# Shaping a minibinder against the AbiEii toxin

The binder covers a surface made of strands and neighbouring helices on AbiEii, a nucleotidyltransferase toxin from a type IV toxin-antitoxin system of Pseudomonadota.

Target sequence: MGLRFYNLVAISGEMPDGGANHVNIAVASIPALLAMKGYAIENRLKRKDAYDIYYCVRNYPGGPEALAADCEPVLAHKEGKEGFRFIAGKFEAVDSFGPTSVRQFVQDTQILGDRSADQWQQDAFGQVAAWLRALGLRG

Starting minibinder, 64 residues: MYLVRIEKKDGKVPMLVVLSKENVEKLIEFLKRVYGSSMTITVDEEDDSYVIELPNGRITIRKV

The two are predicted to dock like this:
Amino acid sequence: MGLRFYNLVAISGEMPDGGANHVNIAVASIPALLAMKGYAIENRLKRKDAYDIYYCVRNYPGGPEALAADCEPVLAHKEGKEGFRFIAGKFEAVDSFGPTSVRQFVQDTQILGDRSADQWQQDAFGQVAAWLRALGLRG
Amino acid sequence: MYLVRIEKKDGKVPMLVVLSKENVEKLIEFLKRVYGSSMTITVDEEDDSYVIELPNGRITIRKV
């Protein structure tokens, strides 16, 4: 028996009026989540916020370019664009708060797996930079 | 909110979606009904994450 989760998500993509028996899911999109995380990382400087940003970018189907394309509707909003610009500031260089915080978070929570701490930091910078470049927010 | 990554062993492209807590609970209840004892759930309270192992796939759920 195969996993059928994608069918549940597709069914939940239809929002029945009046609250019938349904599995509809009212959740933020990944682009919207990233904009909100930009505000979060700017305002509270938590390492987990940096990790969450990196995780979304690294694991997005189709990679950073596909994510950037899907971010276009959010980028068109003033608040969405500002959220992405906050991320750009925190991931400006490999030794910036963002990539450094990803490294520290995976060390502190012991989830390095097969990668060294340096590899985590370098990948966090590189993946987020590729996404920001595709958005037009990185020179 | 919860970030959910769904990997199938058949080589299909993984899915990445954001679910509310209520919908995570519905998903887990659905999976329990379909897979029963074939499902293994690992919960990491410090990482606020769940790993669900299935015969045909793996689902990672993280609070964000």
């Amino acid at each position: 028996m195969g996993l059928r989760f994608y069918n549940l998500v597709a069914i939940s993509g239809e929002m029945p009026d009046g609250g019938a028996n349904h599995v509809n899911i009212a959740v933020a999109s990944i682009p919207a989540l990233l904009a909100m995380k930009g505000y979060a990382i700017e305002n509270r400087l938590k390492r987990k916020d940096a990790y969450d940003i990196y995780y979304c970018v690294r694991n997005y189907p189709g990679g950073p370019e596909a994510l950037a394309a899907d971010c276009e509707p959010v980028l068109a909003h003033k608040e969405g664009k500002e959220g992405f610009r906050f991320i750009a500031g925190k991931f400006e260089a490999v030794d910036s708060f963002g990539p450094t915080s990803v490294r520290q978070f995976v060390q502190d929570t012991q989830i390095l797996g097969d990668r060294s701490a340096d590899q985590w930091q370098q990948d966090a910078f590189g993946q987020v930079a590729a996404w920001l470049r595709a958005l037009g927010l990185r020179g | 909110m919860y970030l959910v990554r769904i990997e199938k062993k058949d080589g299909k492209v993984p899915m990445l979606v954001v679910l509310s807590k209520e919908n995570v609970e519905k998903l887990i209840e659905f999976l329990k009904r379909v897979y029963g004892s074939s499902m293994t759930i690992t919960v990491d309270e410090e990482d606020d994450s769940y790993v669900i192992e299935l015969p045909n796939g793996r689902i990672t759920i993280r609070k964000v």

All structures and binding outcomes here come from computation, not measurement. Each candidate is made from, and compared with, the best design so far, the incumbent. Replacements are always in the binder.

## 1. L3I

Leu3, in the binder's first strand, rests against target Tyr55 and Cys56. What happens when L3I moves its branch point closer to the backbone?

Result: Predicted affinity is higher, and L3I is kept. Ile3 touches target Leu33 and Tyr55, and the binder shifts, bringing its Phe30 onto target Ser12 and its Val34 onto target Gly13. The benefit may lie in this reseating.

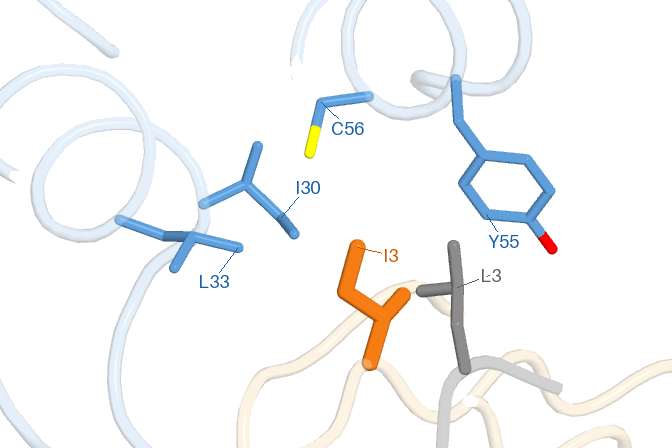
L3I beside target Leu33, Tyr55 and Cys56, with the old side chain gray, the new one orange and target residues blue. The close-ups each come from a single predicted structure, whose polar contacts are dashed; a bond that most other predictions lack is treated as absent in the text.

## 2. D10N, V34E

Loop residue Asp10 has no stable partner, while Val34, in the binder's helix, meets target Gly13. How do D10N and V34E fare?

Result: Predicted binding is essentially unchanged, so the incumbent stays. Glu34 hydrogen-bonds to target Asn21 but approaches the target's negative Asp17, and the binder shifts, shedding some packing. Gains and losses may cancel.

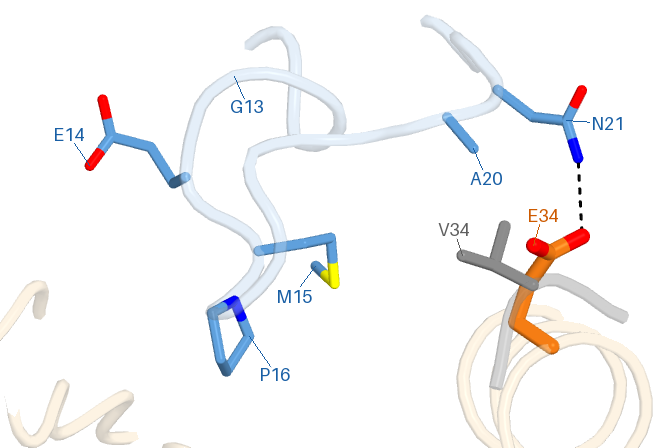
V34E near target Gly13, Met15 and Asn21.

## 3. V18A, S20E, K63G

Val18, in the second strand, pairs its backbone with target Ala28 and touches target Ala28, Ile30 and Leu33. Ser20 lacks a lasting contact, and Lys63 makes a backbone hydrogen bond with target Lys48. What follows from V18A, S20E and K63G?

Result: The candidate comes out ahead in the prediction and becomes the incumbent. Both hydrogen bonds survive, Ala18 touches only target Ala28, and Glu20 finds no stable partner here. Positions 18 and 63 seem to work through their backbones, though no replacement can be credited individually.

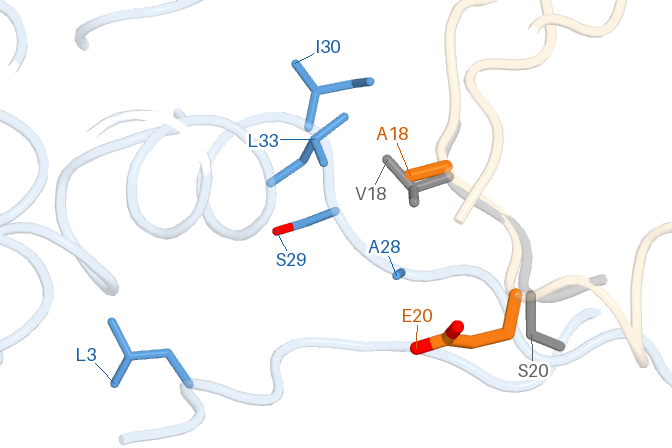
V18A and S20E with target Ala28, Ile30 and Leu33.

## 4. D47R, V64A

Loop residue Asp47 makes no consistent contact, while terminal Val64 lies against target Leu33 and Asp52. Do D47R and V64A help or hurt?

Result: The predicted effect is positive, and both carry forward. Arg47 hydrogen-bonds to the backbone of target Thr109, and Ala64 retains target Leu33. Arginine's reach may help, but so may the trimmed terminus.

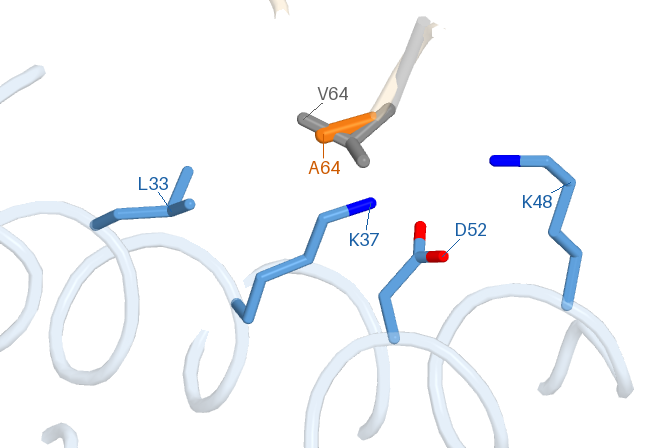
V64A among target Leu33, Lys37, Lys48 and Asp52.

## 5. R33F

Helix residue Arg33 lies along target Met15 and Asn21, hydrogen-bonding to the latter. What does an aromatic ring, R33F, do here?

Result: Predicted affinity is much lower, and Arg33 stays. Phe33 keeps target Met15 but loses target Asn21. The missing polar contact may contribute in this particular design.

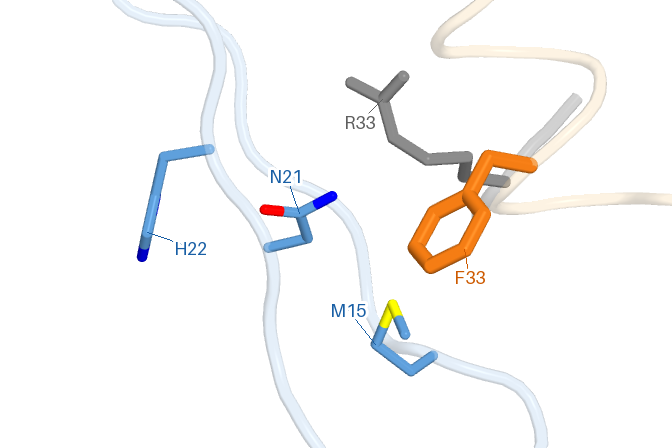
R33F beside target Met15, Asn21 and His22.

## 6. N23Q, R33Q

Helix residue Asn23 touches target Ile25 and Ala26, bonding to the latter's backbone, and Arg33 still meets target Met15 and Asn21. What if both become glutamine, through N23Q and R33Q?

Result: The candidate runs about level in silico and is set aside. Both hydrogen bonds persist despite reduced packing, suggesting that glutamine can fill these polar roles.

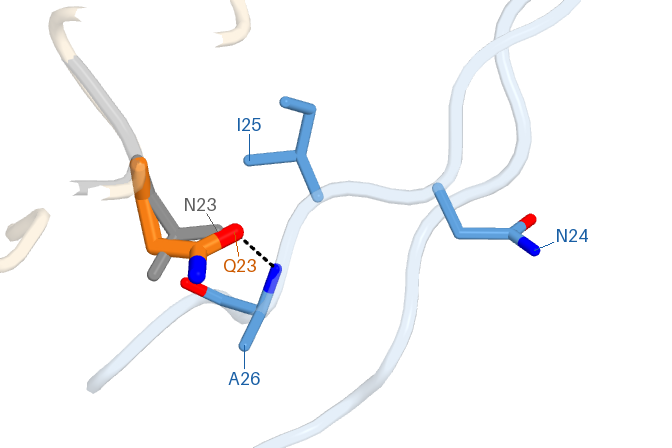
N23Q alongside target Asn24, Ile25 and Ala26.

## 7. F30L, R47F

From the helix, Phe30 spreads across target Ile11, Ser12, Asn21, His22 and Val23. Arg47 bonds to target Thr109. Where do F30L and R47F lead?

Result: Predicted binding is sharply reduced, and neither is kept. Leu30 misses target Ser12 and His22, while Phe47 trades the hydrogen bond for packing against target Phe105 and Thr109. Losing either the broad ring or the bond could be responsible.

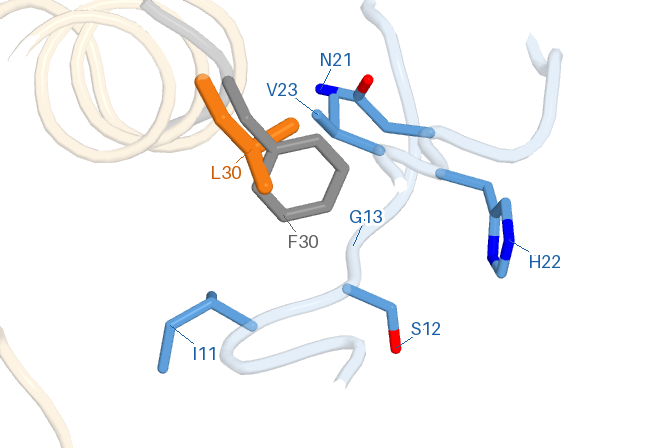
F30L against target Ile11, Ser12, Asn21, His22 and Val23.

## 8. I3E, E20F, F30S

In the incumbent, Ile3 sits against target Leu33, Tyr55 and Cys56, Glu20 now hydrogen-bonds to target Tyr6, and Phe30 covers the patch around target Ile11 and Val23. What comes of I3E, E20F and F30S?

Result: The candidate falls far behind in the prediction and is dropped. It cannot be placed reliably on the target, so there are no contacts to read. Making two hydrophobic contact residues polar is a plausible cause.

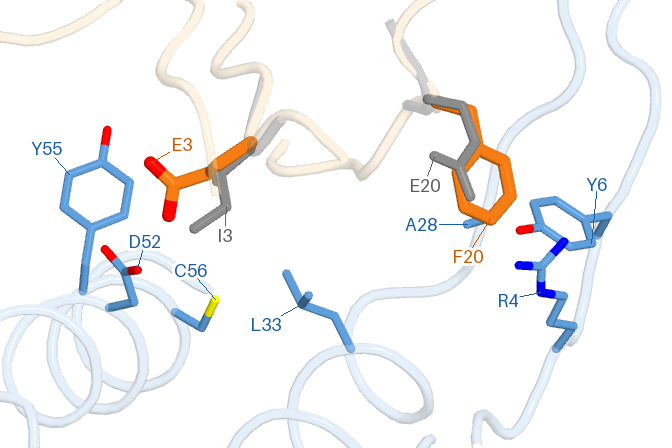
I3E and E20F, laid onto the earlier design's pose, with target Tyr6, Leu33, Tyr55 and Cys56.

## 9. R5N

Arg5, in the first strand, only grazes target Tyr55 and Asn59. Does removing its charge with R5N matter?

Result: The predicted effect is roughly neutral, and the incumbent stands. Asn5 brushes the same pair, so the charge appears to contribute little.

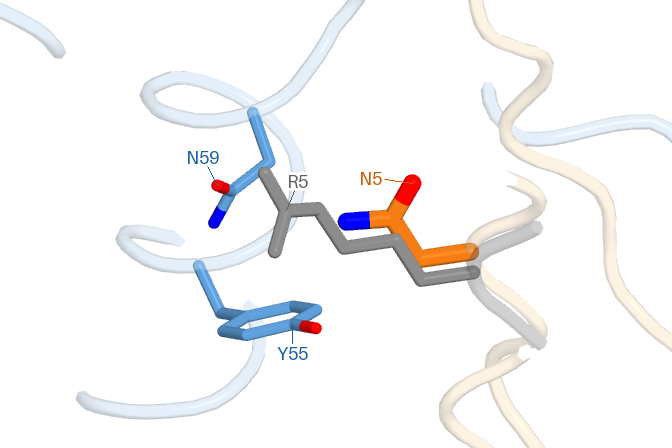
R5N near target Tyr55 and Asn59.

## 10. L16R, N23H, R62Q

Leu16, in the second strand, nestles among target Ile30, Cys56, Asn59 and Tyr60, and Asn23 meets target Ile25 and Ala26. Arg62, in the fifth strand, touches target Tyr51 and Tyr55 and forms a salt bridge with target Asp52, close to the target's positive Lys48. How do L16R, N23H and R62Q compare?

Result: The candidate underperforms in silico and is discarded. His23 preserves its position's contacts, but Arg16 meets only target Ile30 and Pro61, and Gln62 disengages. Charge in a largely nonpolar site may hurt, as may the lost contacts at 62.

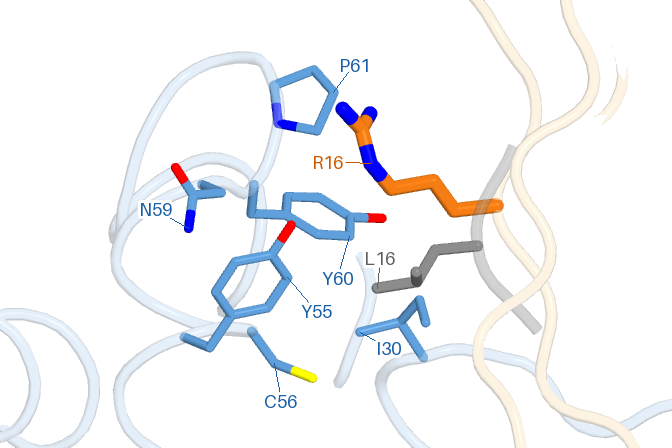
L16R among target Ile30, Cys56, Tyr60 and Pro61.

## 11. F30M, R33V, R62D

Phe30 spans the target's strands, Arg33 bonds to target Asn21, and Arg62 pairs with target Asp52. What should we expect of F30M, R33V and R62D?

Result: The predicted effect is strongly negative, and the incumbent remains. Met30 reaches only target Met15 and Val23, Val33 has no stable partner, and Asp62 hydrogen-bonds to target Tyr55 with the salt bridge gone. Reduced packing by the helix is one likely contributor.

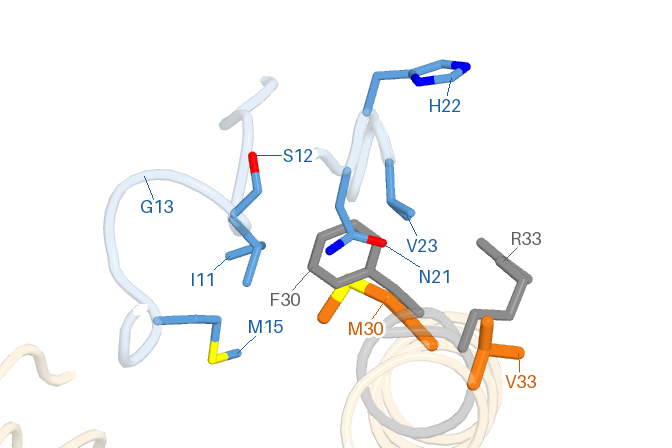
F30M and R33V with target Ile11, Met15, Asn21 and Val23.

## 12. R5N, L19A, R62I

Arg5 skims target Tyr55 and Asn59, second-strand Leu19 touches target Ile25 and Val27, and Arg62 bridges to target Asp52 near target Lys48. What do R5N, L19A and R62I do together?

Result: Predicted binding is improved, and all three are adopted. Asn5 hydrogen-bonds to target Tyr55, Ile62 leans on the same ring, and Ala19 makes only faint contact. Relieved repulsion from target Lys48 may help offset the lost salt bridge. R5N alone makes little difference, so the gain probably involves its companions. Binder Arg33 also loses its bond to target Asn21, which therefore seems dispensable.

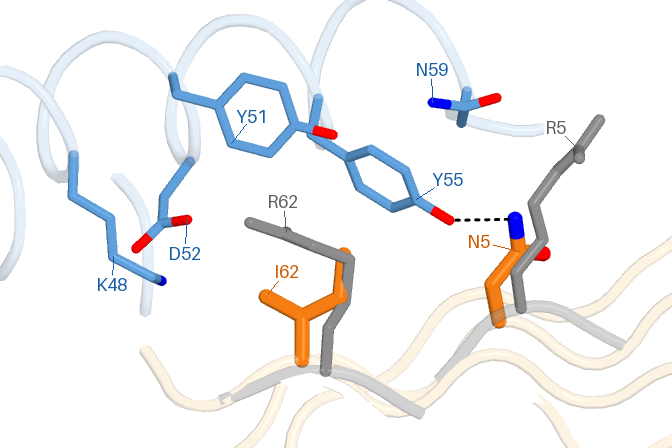
R62I and R5N around target Lys48, Asp52, Tyr55 and Asn59.

## 13. L31Y, I41L

Neither Leu31 in the helix nor Ile41 in the third strand consistently touches the target. Will L31Y and I41L register?

Result: This candidate outperforms the incumbent in silico and succeeds it. Tyr31 just brushes target Ile11 and Ser12, Leu41 remains unengaged, and binder Met15 gains contact with target Ile11. These small changes do not clearly explain the gain.

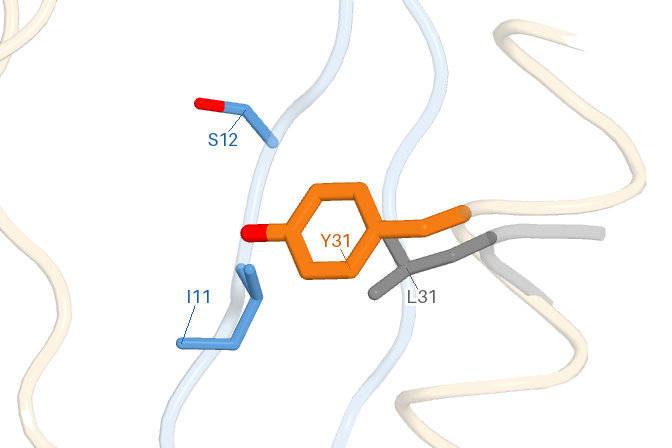
L31Y near target Ile11 and Ser12.

## 14. R33F, L54T, I59V

Arg33 now only grazes target Asn21, and strand residues Leu54 and Ile59 have no regular target partners. How do R33F, L54T and I59V turn out?

Result: Predicted affinity is about the same, and none is retained. Phe33 likewise grazes target Asn21, and the other two stay unengaged. The contrast with candidate 5 suggests that R33F's cost depends on how involved the arginine is beforehand.

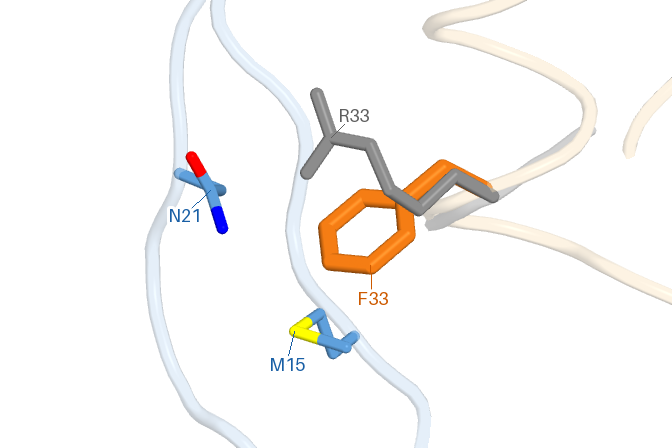
R33F next to target Met15 and Asn21.

## 15. K9E, L16M, L27P

Loop residue Lys9 has no lasting contact, Leu16 occupies the site by target Ile30 and Tyr60, and helix residue Leu27 touches target Ile11 and Ile25. What is the effect of K9E, L16M and L27P?

Result: Predicted binding is greatly reduced, and the incumbent holds. Met16 leaves its site for target Val27, while binder Met15 moves onto target Ile30 and Tyr55, suggesting a displaced strand. Pro27 loses target Ile11 and may also distort the helix.

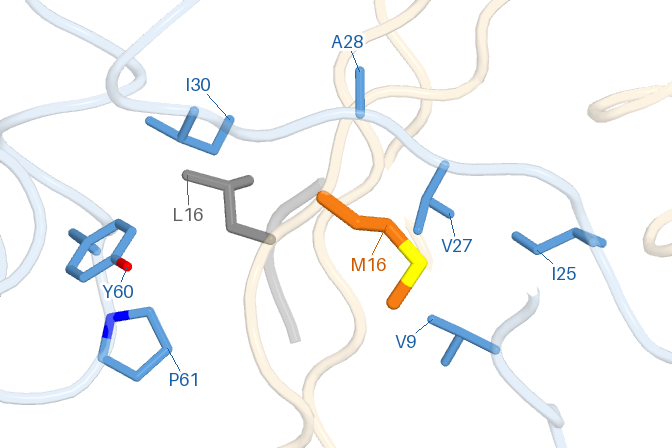
L16M with target Val27, Ile30 and Tyr60.

## 16. K12H, L16A, N23Q

Loop residue Lys12 skims target Ser12, Leu16 fills that same site, and Asn23 meets target Ile25 and Ala26. What about K12H, L16A and N23Q?

Result: The candidate underperforms badly in silico and is rejected. His12 meets target Pro61, Gln23 keeps its hydrogen bond, Ala16 moves to target Val27, and binder Met15 again takes over target Ile30. The repeated rearrangement makes the loss of Leu16 the leading suspect.

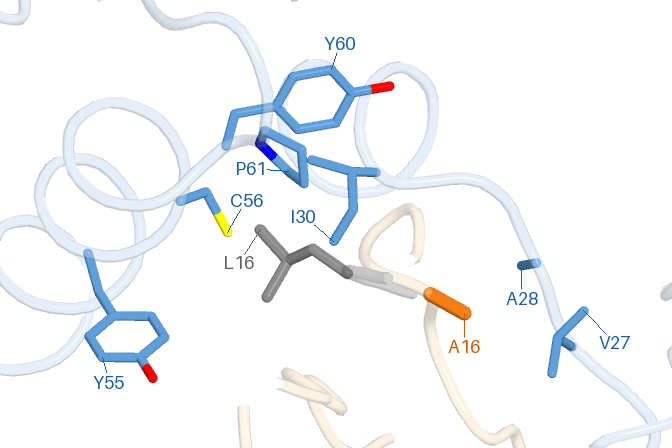
L16A with target Val27, Ile30, Cys56 and Tyr60.

## 17. S38R, L54T

Neither Ser38 in a loop nor Leu54 in the fourth strand holds a target contact. What do S38R and L54T bring?

Result: Predicted binding is practically unchanged, and the incumbent stays. Arg38 hydrogen-bonds to the backbone of target Glu14 and touches target Pro16, while Thr54 makes no stable contact. The cost of ordering a flexible arginine may cancel the benefit.

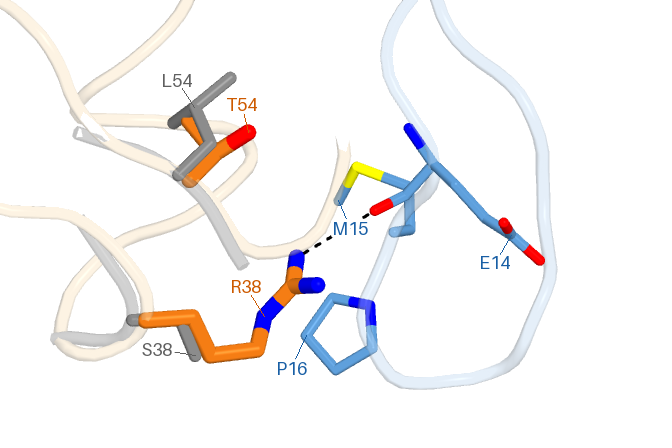
S38R and L54T, shown with target Glu14, Met15 and Pro16.

## What this target wants

Candidate 13 is the best overall, far ahead of the start in the prediction and with a confidently modelled interface. It carries L3I, R5N, V18A, L19A, S20E, L31Y, I41L, D47R, R62I, K63G and V64A.

Final sequence: MYIVNIEKKDGKVPMLVAAEKENVEKLIEFYKRVYGSSMTLTVDEERDSYVIELPNGRITIIGA

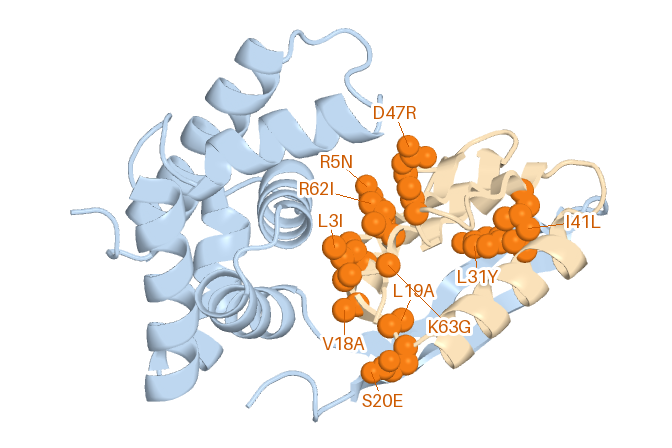
The final complex, with the target pale blue, the binder pale orange and side chains that differ from the start as orange spheres.

Against the target's helices, the predictions favor branched hydrophobic side chains: binder Ile3 and Leu16, with Ile62 and polar Asn5 sharing target Tyr55. Against its strands, they favor the broad aromatic ring of binder Phe30, flanked by Leu27 and Val34.

Around these, the favored design places hydrogen bonds: Glu20 to target Tyr6, Asn23 to target Ala26, and Arg47 to target Thr109. Small residues suffice at binder positions 18 and 63, where the backbone does the bonding.

The predictions argue against replacing binder Leu16 or Phe30, charging position 3, or putting proline in the helix, although each of these is seen only alongside other replacements. Phenylalanine at binder position 33 is costly in one setting and tolerated in another, and an extra polar contact does not by itself ensure higher predicted affinity.